The starting design is a 73-residue minibinder against a flavin reductase family protein from Paenarthrobacter. All structures and outcomes here are computed predictions, untested by experiment.

Target: MTILIDRPAVLNASSLRRAMGRIPTSVAVVTGHGPEGPVGMTVGSLSTVSLDPPLVTFFAMKESRSFAALRNLDRICINVLDEDHADVCFAFASSSGPKFAVGDWDMDGAGAPVLNTASISMECTVDSVYEAGDHYGLMARLTDLQTADTRPMVFYRGLISRLHPSTGRHAKTNRFDWWAH

Starting design: MSYEWYYVQLYDENGDEVDDILPFRVNEDGLVDYYLPFGSYHDLHTDDKISLDELYDKAKKAFPDYKVVFKKE

In silico complex, binder last:
Amino acid sequence: MTILIDRPAVLNASSLRRAMGRIPTSVAVVTGHGPEGPVGMTVGSLSTVSLDPPLVTFFAMKESRSFAALRNLDRICINVLDEDHADVCFAFASSSGPKFAVGDWDMDGAGAPVLNTASISMECTVDSVYEAGDHYGLMARLTDLQTADTRPMVFYRGLISRLHPSTGRHAKTNRFDWWAH
Amino acid sequence: MSYEWYYVQLYDENGDEVDDILPFRVNEDGLVDYYLPFGSYHDLHTDDKISLDELYDKAKKAFPDYKVVFKKE
């Protein structure tokens, strides 16, 4: 009798994480005014969804208390970090220390704290929260948008990183080889 | 704020290092206040301060077929 015990190398936790970590993402801090003061969390899963209506989404683990605080708010801000925001990233990624003491926050807005130096700040209403396996997804509807001419922070293979200086600046070519710098 | 950076190194059943970058940091009190969650791809947040022993138990639960070693950066 032959018993085939096969652990698929592709689908174990380590191989999945290594594979999926090769998808580069932006990094954002999602903020809001909670009943006991301002709240926020760093996310690495922000994605565009729709232009009409204007929708974006991000995911959080179902166990996240920071997400639980945000999901019950009417309004949030999604603050996309630039390449120089490592301090803000980890202030809102960690459980230690005063979060809003790091970064240049406009706390006086009616909707949510806004990072004045964000590459993109997206003031939003919470449209819905949906189940996504071991995560929740939050669909946010944009009500206001500001951008800055800064280069974004990148999350890649478990580490924060920068875009190459030439990325997005190779102007004046209409051919596929414009990627070459 | 004072903290030190570490990472979780996984070793497969052949004793080879797994190329999976799992950073964490330890605060002044010796507690882990940030780690890259093992149950996701792009979550960058930690709600709790946990001990090194608690982090080890989480890693063994997430990666039961791997040897788990903490290394300093």

A long binder loop, from Leu36 to Lys49, supplies much of the interface, with His42 and Leu44 resting against target Phe155. Binder Asp33 and Thr46 pair backbone to backbone with target Ser95, while binder Trp5 and Tyr34 lie against target Phe90. Below, residues belong to the binder unless marked as the target's.

## Mutant 1: Ser40Ala

Versus the starting design, Ser40Ala is predicted to bind about equally well. A backbone hydrogen bond to target Arg17 goes, while Asp20 trades its salt bridge to that arginine for bridges to target Arg18 and Arg22, perhaps compensating. Serine stays.

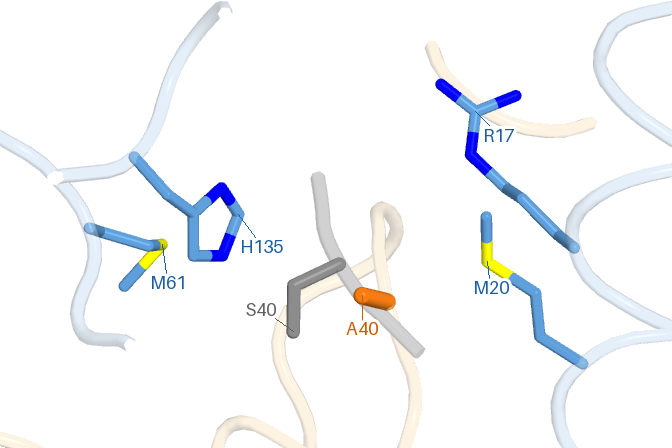
Ser40Ala near target Arg17, Met20 and His135, with the old side chain gray, the new one orange and target residues blue. Here and below, any dashes link polar atoms that lie close in one sampled model; a bond that most other predictions lack is treated as absent in the text.

## Mutant 2: Tyr34Met, Leu44Ile

What Tyr34Met with Leu44Ile does to predicted binding is reduce it. Met34 keeps the ring's contacts with target Phe90 and Ala93 but loses target Ser94. Branched Ile44 adds contact with target Val43 and Gly44, so touching more residues is no guarantee of improvement. Neither is kept.

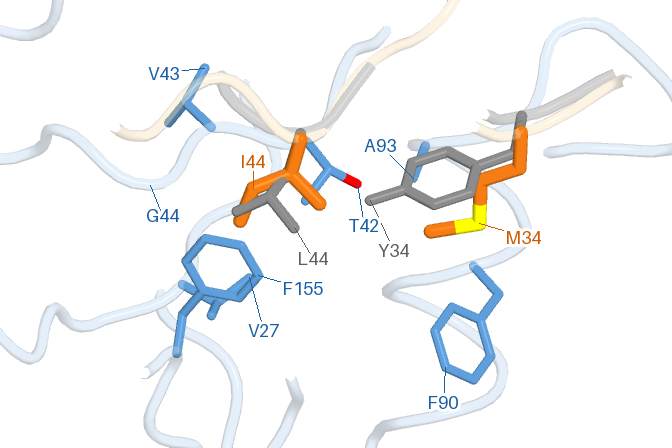
Leu44Ile and Tyr34Met among target Val27, Thr42, Phe90 and Phe155.

## Mutant 3: His45Asn

His45Asn renders the binder more potent in prediction and is carried forward. Both side chains lie against target Met41, so the contacts leave the gain unexplained.

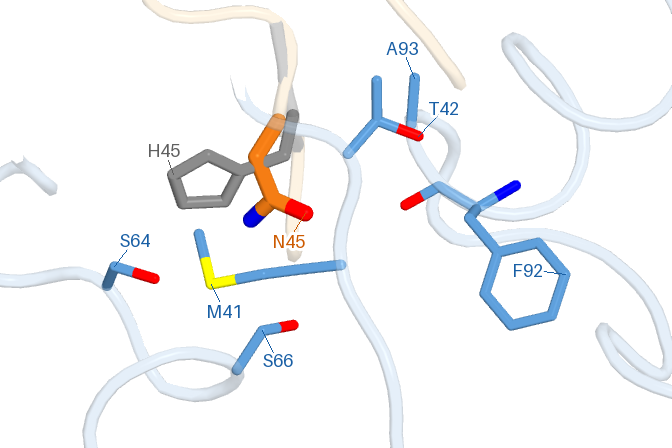
His45Asn beside target Met41, Ser66 and Phe92.

## Mutant 4: Leu44Met, Thr46Asn

The computed effect of Leu44Met with Thr46Asn is favorable, and both are kept. Flexible Met44 retains contact with target Thr42 and Phe155 and reaches target Cys89. Asn46 preserves the backbone pairing with target Ala93 and Ser95, adding a side-chain hydrogen bond to that alanine's backbone and contact with target Ser94. Either mutation could account for the gain.

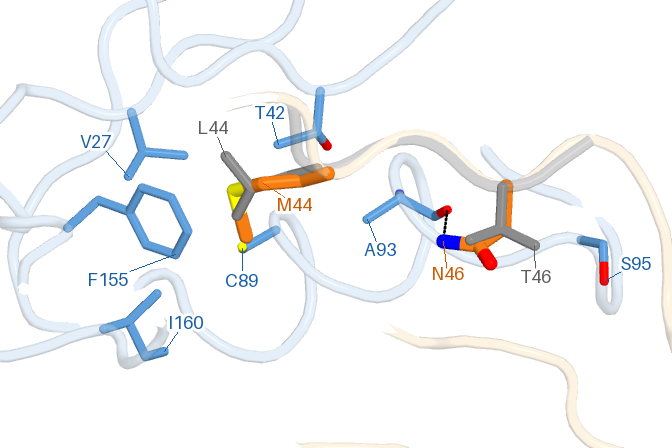
Leu44Met and Thr46Asn with target Cys89, Ala93, Ser95 and Phe155.

## Mutant 5: Asp19Tyr, Pro23Leu, Asn27Tyr, Tyr34Lys

These mutations make predicted binding far worse and are dropped. The mutant cannot be placed reliably, so its contacts are unknown. Plausible costs are removing Asp19's salt bridge to target Arg157 and putting a charge where Tyr34 meets target Phe90.

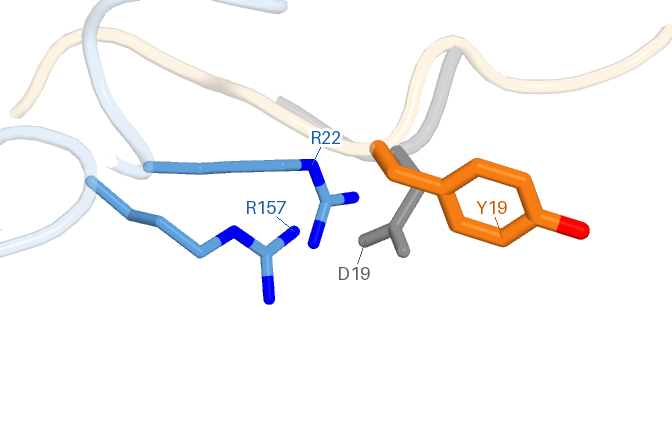
Asp19Tyr near target Arg22 and Arg157, with the mutant overlaid on the earlier design's pose.

## Mutant 6: Leu22Tyr, Gly39Asn, Lys49Ala, Phe63Tyr

Versus the best design so far, this mutant is predicted to bind better, and all its mutations are kept. Asn39 gains a hydrogen bond to target Glu63. Binder Tyr63, with its added hydroxyl, bonds to target Arg17 and also touches target Arg18. Tyr22 stays peripheral, and Ala49 keeps the backbone bond to target Ser95 while giving up target Ser96. The new polar contacts may help, but no mutation is isolated.

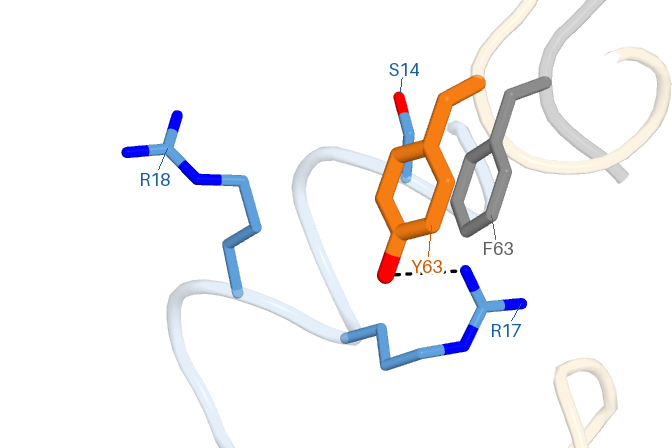
Phe63Tyr with target Ser14, Arg17 and Arg18.

## Mutant 7: Met44His

Met44His reduces modelled binding, so methionine stays. Histidine still meets target Thr42 and Phe155 but loses target Val27, which methionine touches in the best design so far. A rigid, polar ring probably suits this largely nonpolar spot less well.

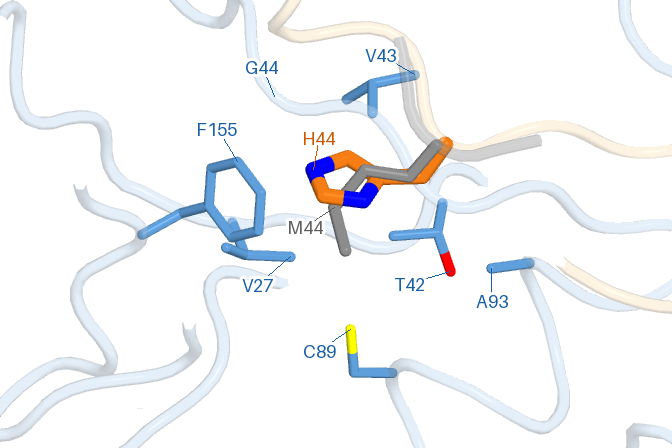
Met44His among target Val27, Thr42 and Phe155.

## Mutant 8: Trp5Arg, Phe38Leu, Tyr41Phe, Ala62Arg

These mutations render the binder far less potent in prediction and are dropped. Arg5 loses tryptophan's contact with target Phe90, and Leu38 loses the packing and backbone bond at target Arg17. Phe41 keeps tyrosine's contacts, and Arg62 reaches target Ala13. The missing aromatic rings at 5 and 38 are plausible causes.

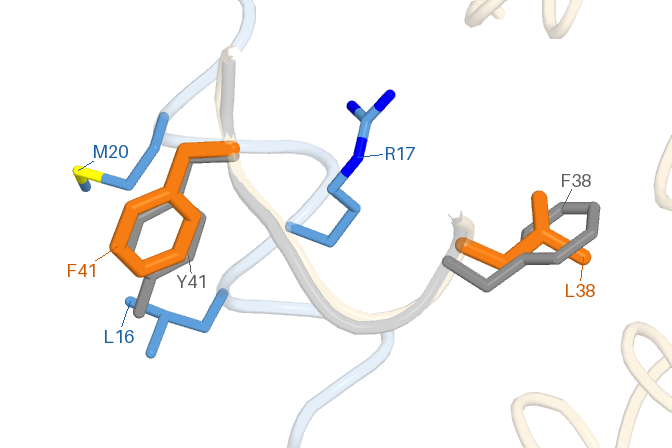
Tyr41Phe and Phe38Leu beside target Leu16, Arg17 and Met20.

## Mutant 9: His42Asn, Asp43Asn, Asp47Glu, Ala49Val

The computed effect of this set is strongly unfavorable, and it is discarded. Asn42 loses histidine's hydrogen bonds to the backbone of target Met20 and Ile23, and most of its packing. Asn43 no longer bonds to target His135, nor Val49 to target Ser95. Glu47 adds a bond to target Ser64, apparently too little to compensate.

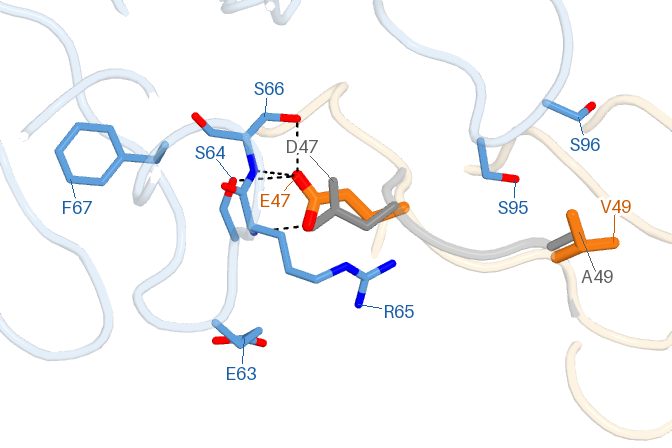
Asp47Glu and Ala49Val with target Ser64, Arg65, Ser66 and Ser95.

## Mutant 10: Trp5Phe, Asp33Thr

Trp5Phe with Asp33Thr makes expected binding worse, and neither is kept. The smaller ring loses its hold on target Phe90. Thr33 preserves the backbone pairing with target Ser95 but loses aspartate's hydrogen bond and packing with target Ser96. Either loss may matter.

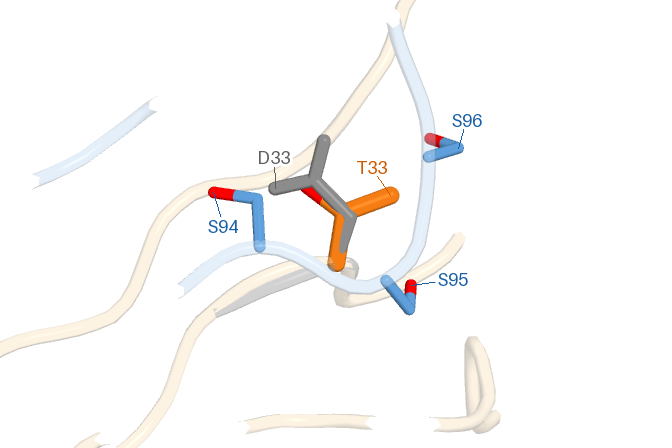
Asp33Thr beside target Ser94, Ser95 and Ser96.

## Mutant 11: Ala62Tyr

Versus the best design so far, Ala62Tyr is predicted to bind about equally well. Alanine only grazes the target, and tyrosine's new contact with target Ala13 seems to add little. Alanine stays.

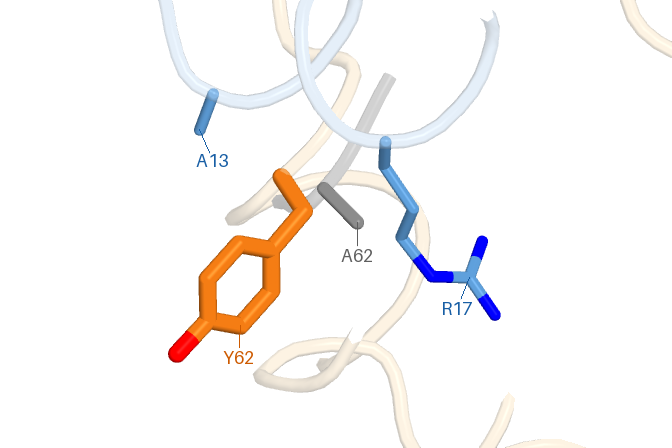
Ala62Tyr near target Ala13 and Arg17.

## Mutant 12: Asp33Thr, Tyr63Leu

Asp33Thr with Tyr63Leu reduces predicted binding, and both are dropped. Thr33 again loses target Ser96, while Leu63 keeps target Ser14 but loses target Arg17 and Arg18. A second decline with Thr33 casts suspicion on it, though it is never tested alone.

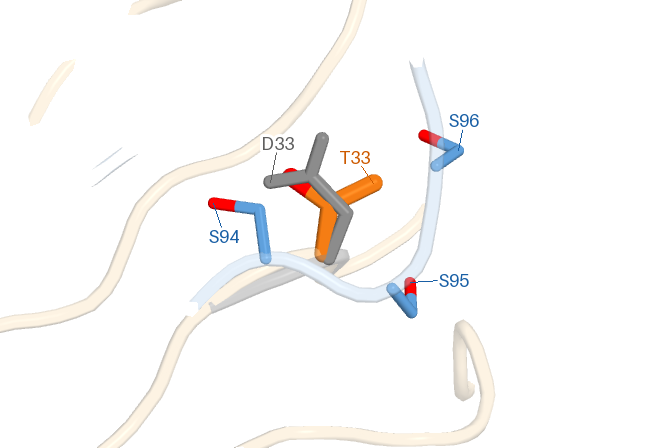
Asp33Thr with the target loop from Ser94 to Ser96.

## Mutant 13: Asp33Phe

Asp33Phe renders the binder far less potent in prediction and is discarded. No dependable bound structure emerges. A bulky ring cannot replace aspartate's hydrogen bond to target Ser96 and may disrupt the backbone pairing next to it.

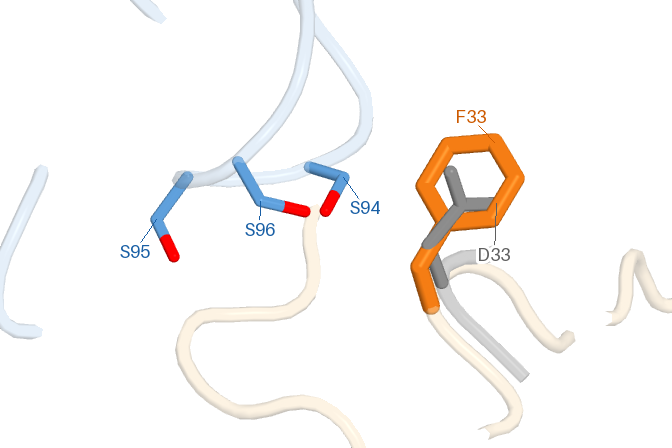
Asp33Phe near target Ser94, Ser95 and Ser96.

## Mutant 14: Leu36Met, Asp43Arg, Asn45His, Tyr63Trp

The modelled effect of this set is strongly unfavorable, and none of it is kept. Arg43 reverses a charge and loses the bond to target His135. Met36 loses target Gly158, Trp63 no longer bonds to target Arg17, and unchanged His42 loses its bonds to the target backbone. His45 gains bonds to target Ser66 and Phe92, yet undoes an earlier improvement.

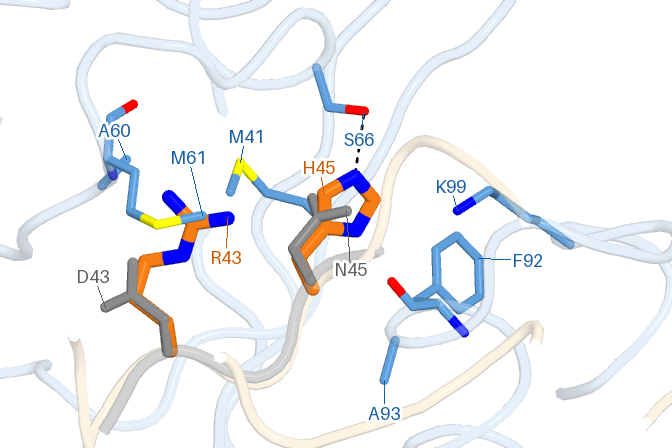
Asn45His and Asp43Arg with target Met41, Met61, Ser66 and Phe92.

## Mutant 15: Ser40Gly, Tyr63Gly

Ser40Gly with Tyr63Gly makes little difference to predicted binding and is not adopted. Both positions lose their packing and their hydrogen bonds to target Arg17, while His42 gains a backbone bond to target Gly44. Unless such shifts compensate, these side chains contribute less than their contacts suggest.

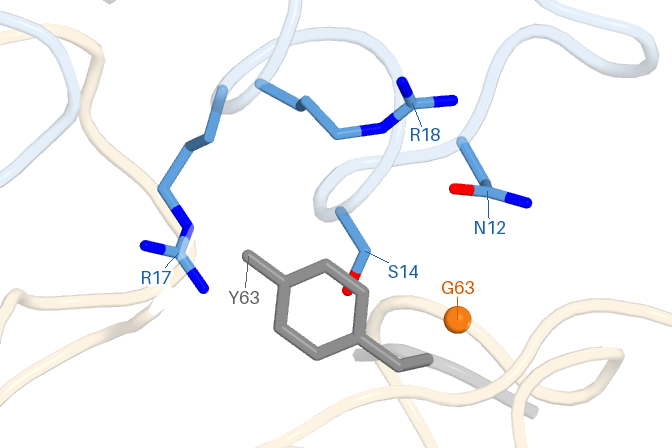
Tyr63Gly near target Asn12, Ser14, Arg17 and Arg18.

## Mutant 16: Trp5Leu, Pro23Ser, His42Ser, Asn45Phe

Versus the best design so far, this mutant is predicted to bind far worse and is dropped. Leu5 loses target Phe90, Ser23 only brushes target Leu159, and short Ser42 loses histidine's hydrogen bonds and close packing. Phe45 adds contact with target Ser64 and Ala93. The individual effects cannot be separated.

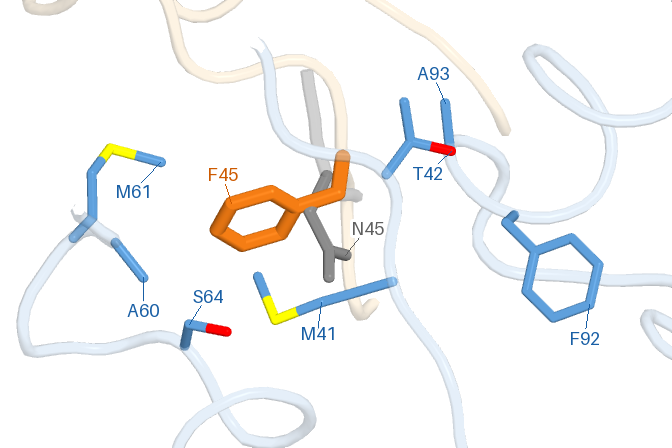
Asn45Phe among target Met41, Ser64 and Ala93.

## Mutant 17: Asp43Val

What Asp43Val does to computed binding is reduce it, so aspartate stays. Valine still rests against target Met61 but cannot hydrogen-bond to target His135. Ser40 picks up a bond to that histidine, apparently an inadequate substitute for the carboxylate's.

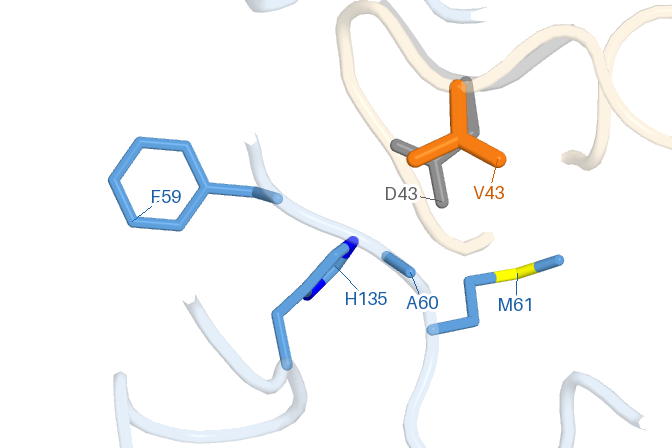
Asp43Val beside target Phe59, Met61 and His135.

## The final design and what the target wants

The best design overall is mutant 6: MSYEWYYVQLYDENGDEVDDIYPFRVNEDGLVDYYLPFNSYHDMNNDDAISLDELYDKAKKAYPDYKVVFKKE

It carries Leu22Tyr, Gly39Asn, Leu44Met, His45Asn, Thr46Asn, Lys49Ala and Phe63Tyr. It is predicted to bind far better than the start, with a confidently modelled interface.

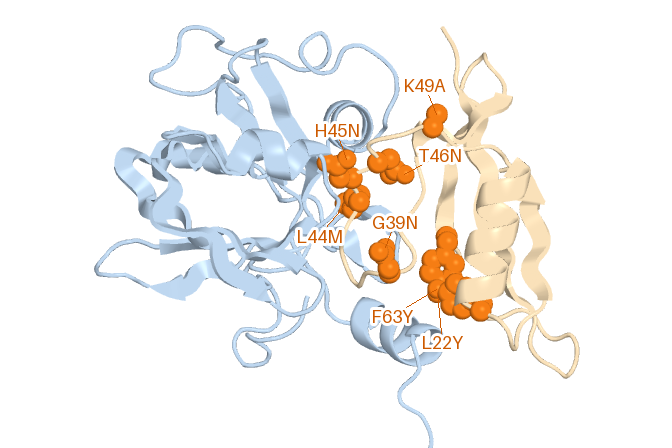
The final complex, with the target pale blue, the binder pale orange and side chains that differ from the start as orange spheres.

On the evidence of single mutations, the predictions favor Asp33 at the target's serine-rich loop, Asp43 by target His135, flexible, nonpolar Met44 against target Val27 and Phe155, and asparagine over histidine at 45. Combined mutations suggest, less firmly, keeping the large Trp5 and Tyr34 rings on target Phe90, His42 bonded to the target backbone, and the Asn46 amide beside target Ala93.

Positions 40 and 62 appear tolerant, and Tyr63 may be dispensable. The predictions disfavor a bulky ring at 33, a nonpolar replacement at 43 and histidine at 44, and every mutant that shrinks Trp5 or His42 fares worse. Overall they favor preserving these specific interactions over simply adding contact.